User: Which surface of the target does this nanobody cover? The target is PTS sugar transporter subunit IIA from Marinilactibacillus.

Target sequence: MSDKTFKALLDVELKNRADLIKVLSTYLDLEIQENLDRLLRDREEHGSIEIAEEIILPHFESKMTESQVIIIRPNHKIKWSEKIKEVKLIIVIFLKKNETDTIKRQISQYTRKLADENYLEYLMKTETVDFNN

Starting nanobody: QVQLVESGGGLVQAGGSLRLSCAASGYNFDDLDFGWYRQAPGKERELVAGIIFFGGPTYYADSVKGRFTISRDNAKNTVYLQMNSLKPEDTAVYYCAAYSLSSDSSTYWGQGTQVTVSS

Predicted complex (target, then binder):
Amino acid sequence: MSDKTFKALLDVELKNRADLIKVLSTYLDLEIQENLDRLLRDREEHGSIEIAEEIILPHFESKMTESQVIIIRPNHKIKWSEKIKEVKLIIVIFLKKNETDTIKRQISQYTRKLADENYLEYLMKTETVDFNN
Amino acid sequence: QVQLVESGGGLVQAGGSLRLSCAASGYNFDDLDFGWYRQAPGKERELVAGIIFFGGPTYYADSVKGRFTISRDNAKNTVYLQMNSLKPEDTAVYYCAAYSLSSDSSTYWGQGTQVTVSS
């Protein structure tokens, strides 16, 4: 797994969606930073991002330097929106437009693991995330 | 432009099963989220099931959880809805929808396929 693409922020202090947007912005190009909240809202208007109880997968594709897969586990549940009032785990996938097949395959393999409830439980309890296995 | 063609609808007795198919063309299939919606007479269209790009996580309406399974076959550019333990309340026109992940946030719809569940 690419170290530039896959990362985890475990047991972080976050109060709300705005704090999370600020943190995520540090991994993104300036033009995406300025549009991040809109891109996330646009995706939410087209269907659920809640993949399990209180676990969300915000995602989109845009022009960017590096695709991002980031696991965020806040130390306390946060409010995401009026529709999603408590969130305990956030997994973001920001896909670079025209990404290489190698990176796309890595993201695809990881995304399939997120369909496994046992893997989600592991993410809630682990002290470190091992993306290679 | 994404084009979606549903098939597999029909008449089935309560307790029976059907498998709906949605063939997609005209876009990079792997980069799309897909959903199945349904609309019963006199009701608004509602989300039934969704599947995230690359064939990862799924989500379901409470009314179908445990009975319906959404899946995708990226090699065949096809999304499926396996419907088991069908009830008369599942009678509706079922629509396939695709969501472009790009910044244009486009939504594409199929023409729909009728599912009728008799008691």

Model: It covers strand residues around the target's His59 and Glu61, flanked by helices bearing Arg43 and Thr111 and a loop bearing His46. Numbering is sequential along each chain, without an antibody scheme. All structures and binding outcomes here come from computation, not experiment.

User: What does mutating the binder's Leu101 to Asn, in CDR3, do?

Model: The design is predicted to bind far better and becomes the parent sequence. Leucine lies against the target's His59, Phe60 and Glu61. Asparagine retains the Phe60 contact and the backbone hydrogen bond with Glu61, while the binder's Phe53 and Phe54 gain contact with target Thr111. A compact polar group probably suits these partly charged surroundings.

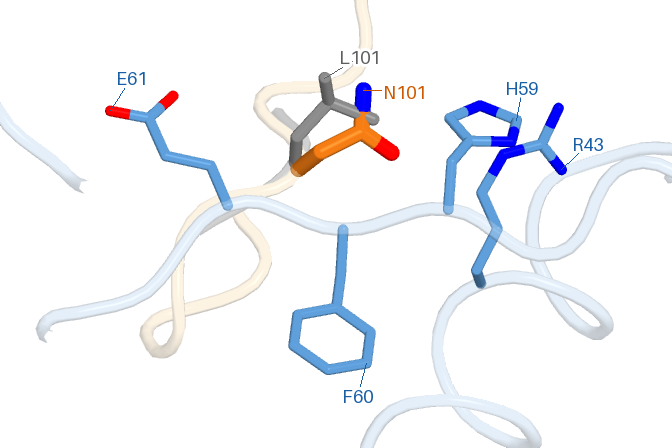
Leu101 to Asn near target Arg43, His59, Phe60 and Glu61, with the old side chain gray, the new orange and target residues blue. Each close-up shows one of several predicted models, with close polar atoms joined by dashes; the text follows the consensus of the predictions, so the two can differ.

User: And Asn101 to Arg?

Model: Computed binding goes down sharply. Arginine keeps asparagine's contacts and adds target His59, but the binder's Asp33 no longer rests against that histidine, and Phe53 and Phe54 each lose a helix contact. The long side chain may crowd the site.

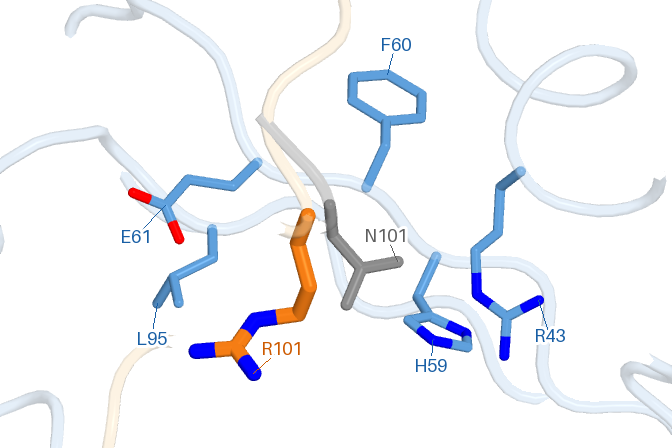
Asn101 to Arg near target Arg43, His59, Phe60 and Glu61.

User: What about Pro57 to Tyr, in CDR2?

Model: It ranks far worse. Proline nestles among the target's hydrophobic Ile51, Leu57, Leu114 and Ala115. With tyrosine, the binder cannot be placed reliably, so a poor fit for the large ring is only an inference.

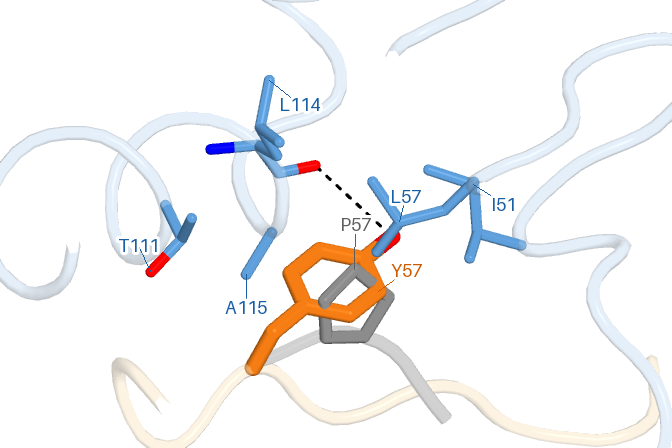
Pro57 to Tyr near target Ile51, Leu57, Leu114 and Ala115.

User: How does Asp33 to Ser, in CDR1, fare?

Model: Predicted binding is much weaker. Aspartate forms a salt bridge with target Arg43 and a hydrogen bond to target His59. The serine design has no dependable modelled position, plausibly because a short, neutral side chain cannot replace that anchor.

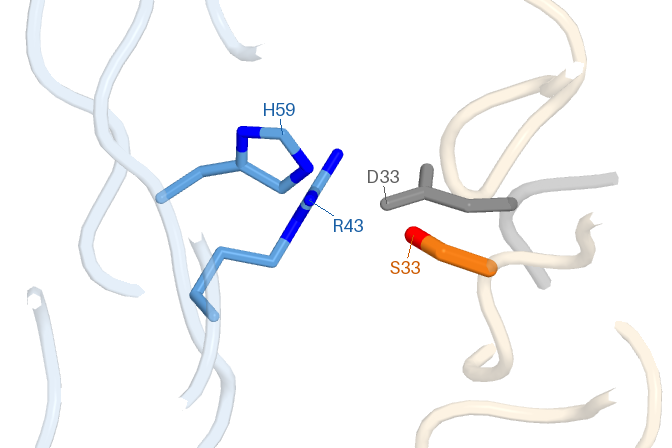
Asp33 to Ser near target Arg43 and His59.

User: What happens with Ser103 to Glu, in CDR3?

Model: This ranks better and is carried forward. Serine makes a backbone hydrogen bond with target Glu61; glutamate instead hydrogen-bonds to target Ser62, and the binder's Tyr59 gains a bond to the backbone of target Ser48. The longer side chain may reach polar partners more easily.

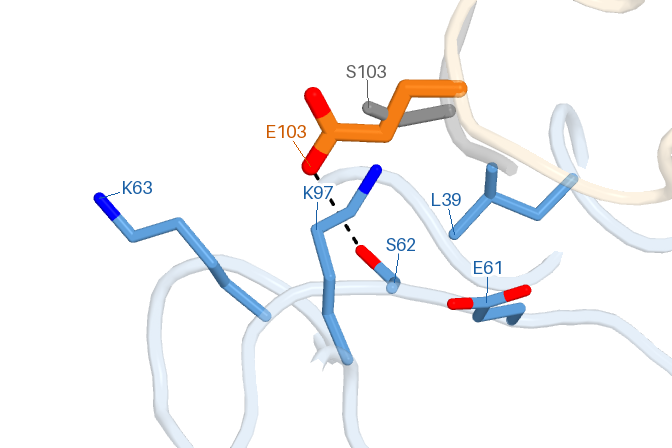
Ser103 to Glu near target Leu39, Glu61 and Ser62.

User: And Tyr99 to Phe, in the same loop?

Model: Computed binding goes down. Tyrosine touches the target's Arg43 and His46, phenylalanine only His46. Hydrogen bonds from binder Asn101 to target Arg43 and binder Tyr59 to target Ser48 also disappear. The hydroxyl may suit this polar patch.

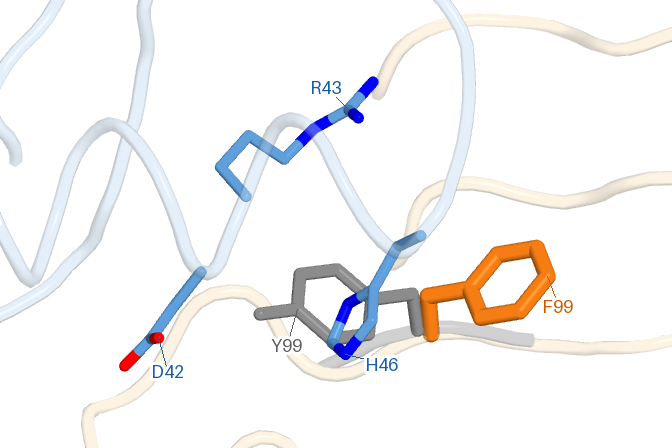
Tyr99 to Phe near target Asp42, Arg43 and His46.

User: What does Pro57 to Val do?

Model: It is predicted to bind far worse. Valine keeps most of proline's neighbours, exchanging target Ala115 for Thr111. However, binder Asp31 loses its salt bridge with target Lys104, and binder Phe53 leaves target Ile93 and Thr111. Proline's rigid ring may hold CDR2 in shape.

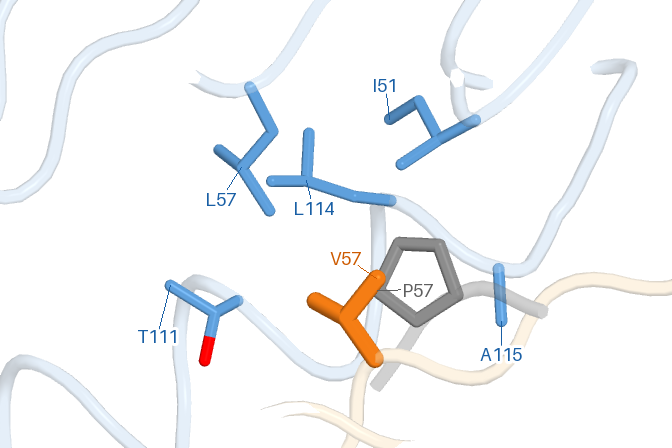
Pro57 to Val near target Ile51, Leu57, Thr111 and Leu114.

User: How about Phe54 to Ile, also in CDR2?

Model: The design ranks much worse. Phenylalanine spans the target's Lys104, Ser108 and Thr111, with a backbone hydrogen bond to Arg112. Isoleucine shifts toward target Leu95 and Ile107, and that bond moves to Ser108. A broad, flat ring probably covers this helix better than a branched chain.

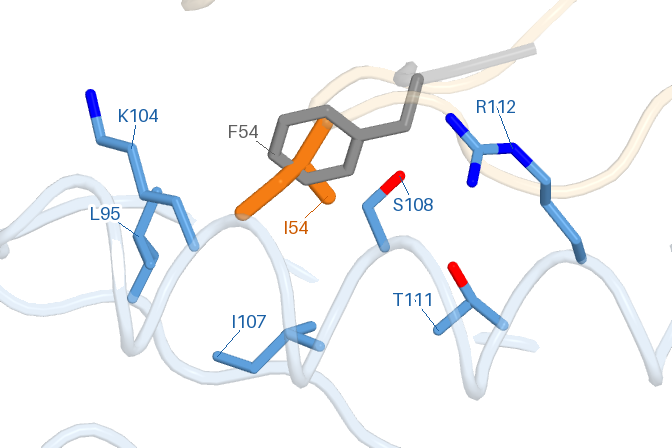
Phe54 to Ile near target Leu95, Lys104, Ser108 and Thr111.

User: And Ser106 to Asp, in CDR3?

Model: Predicted binding is stronger, and the mutation joins the parent sequence. Serine has no consistent partner, and aspartate only grazes target His46, so direct contact explains little. Binder Glu103 gains a backbone hydrogen bond with target Glu61, suggesting an effect on loop shape.

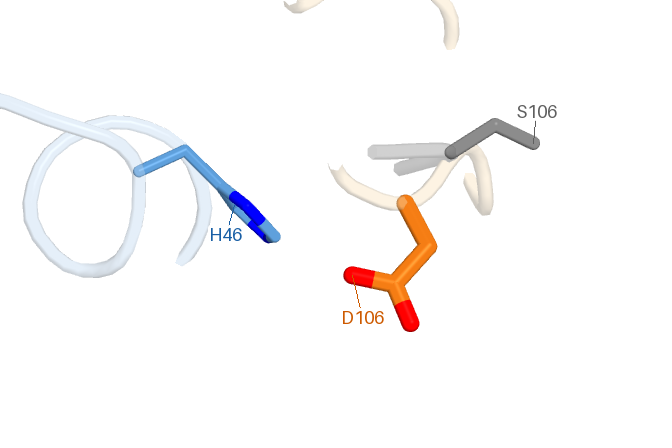
Ser106 to Asp near target His46.

User: What if the mutation is Asp106 to Asn?

Model: That ranks worse. The faint contact with target His46 goes, and binder Glu103 loses both a salt bridge with target Arg38 and its backbone bond with target Glu61. Since the two side chains are similar in size, the negative charge is probably what helps.

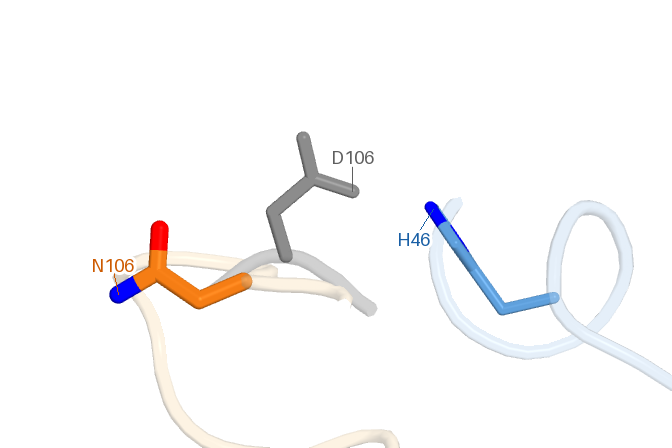
Asp106 to Asn near target His46.

User: How does Pro57 to Ile compare?

Model: Computed binding goes down steeply. Isoleucine gains target Thr111 but gives up Ile51 and Ala115, while the binder's Ile52 and Phe53 lose contacts too. As with valine, hydrophobicity alone seems unable to replace proline's shape.

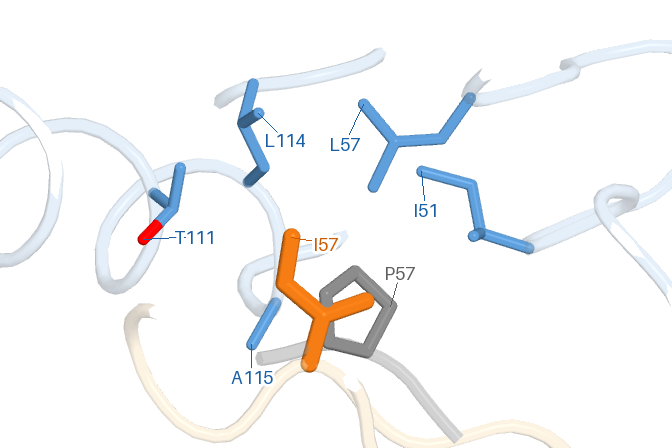
Pro57 to Ile near target Ile51, Leu57, Thr111 and Leu114.

User: What does Tyr99 to Phe do now that the parent sequence has Asp106?

Model: It is predicted to bind much worse. Both rings touch target Arg43 and His46 this time. Binder Asp31 comes close to the like-charged target Glu61, but the contacts do not clearly explain so large a drop.

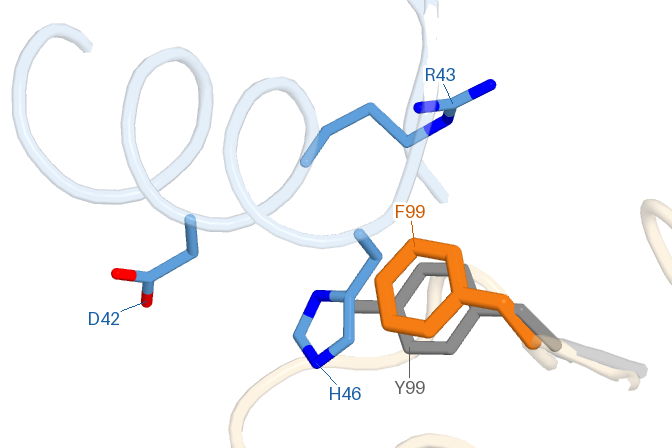
Tyr99 to Phe near target Asp42, Arg43 and His46.

User: And Asn101 to Tyr?

Model: Predicted binding is far weaker. Tyrosine keeps the hydrogen bond to target Arg43 and adds contact with target His59, but loses the backbone bond with target Glu61. Binder Glu103 also loses its salt bridge with target Arg38. Like arginine, tyrosine may be too bulky here.

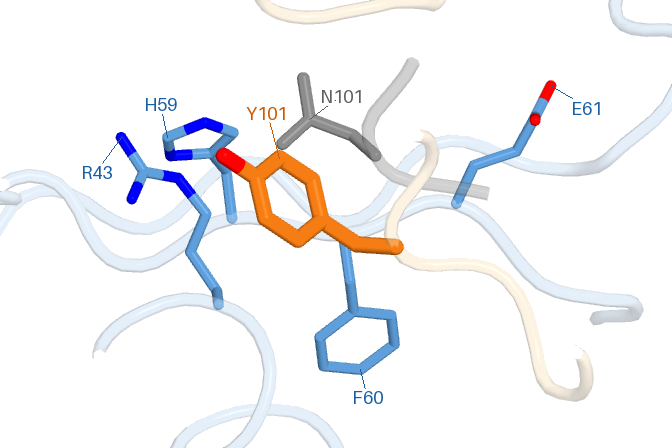
Asn101 to Tyr near target Arg43, His59, Phe60 and Glu61.

User: How does Phe54 to Ile fare in the current parent sequence?

Model: Again it ranks far worse. Isoleucine holds target Thr111 and reaches Ile93, but abandons Lys104, Ile107 and Ser108. The binder's Asp33, Phe53 and Pro57 lose contacts as well, which suggests the ring helps seat the wider interface.

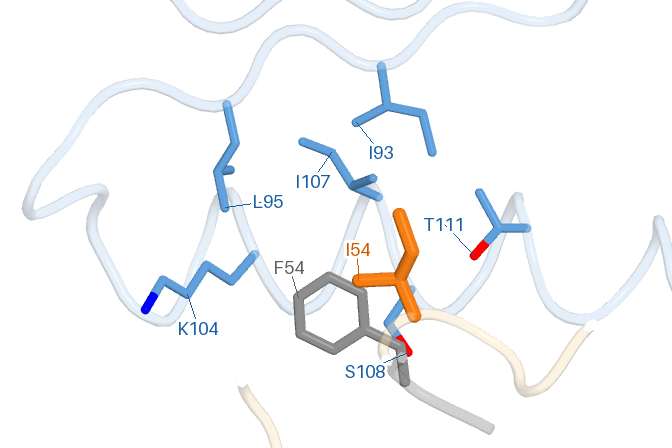
Phe54 to Ile near target Ile93, Lys104, Ile107, Ser108 and Thr111.

User: What about its neighbour, Phe53 to His?

Model: Computed binding goes down a long way. Phenylalanine fits against the target's His59, Ile93 and Thr111, whereas histidine merely brushes His59. A smaller, polar ring probably fills this largely hydrophobic spot poorly.

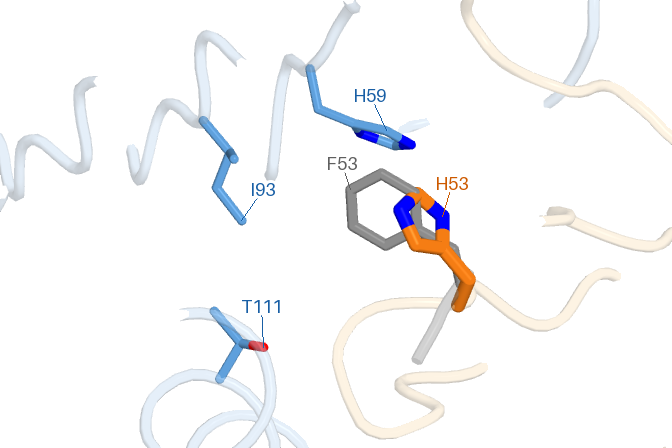
Phe53 to His near target His59, Ile93 and Thr111.

User: And Pro57 to Tyr in the current parent sequence?

Model: The design is predicted to bind far worse. Proline still sits among target Ile51, Leu57, Leu114 and Ala115, while tyrosine again leaves the binder's placement uncertain, so its contacts cannot be interpreted.

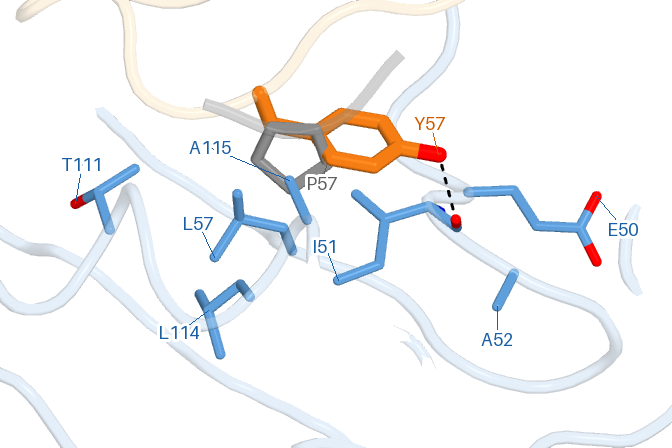
Pro57 to Tyr near target Ile51, Leu57, Leu114 and Ala115.

User: Which design is best overall?

Model: The one combining Leu101 to Asn, Ser103 to Glu and Ser106 to Asp, all in CDR3. It ranks far better than the start, with a confidently predicted interface.

Final nanobody: QVQLVESGGGLVQAGGSLRLSCAASGYNFDDLDFGWYRQAPGKERELVAGIIFFGGPTYYADSVKGRFTISRDNAKNTVYLQMNSLKPEDTAVYYCAAYSNSEDSDTYWGQGTQVTVSS

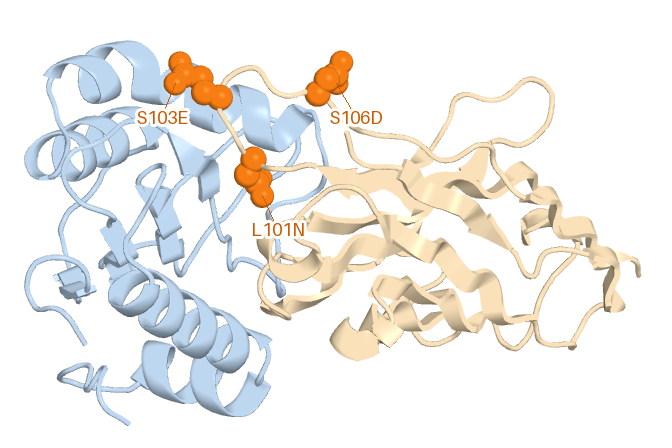
The whole final complex, with the target pale blue, the binder pale orange and the changed side chains as orange spheres.

User: What does this target want from a binder?

Model: The predictions favor a shape-matched hydrophobic CDR2: Phe53 against target His59 and Ile93, Phe54 along the target helix from Lys104 to Thr111, and Pro57 beside target Ile51 and Leu114.

Around it, they favor polar and acidic side chains. Binder Asp33 pairs with target Arg43, compact Asn101 bonds to target Arg43 and Glu61, and Glu103 reaches target Arg38 and Ser62. Binder Tyr99 sits against target Arg43 and His46, and Asp106 seems to help indirectly.

In the binder, the predictions argue against bulky residues at 101, replacing Pro57, giving up the phenyl rings at 53 and 54, removing the hydroxyl at 99, and neutralizing 33 or 106.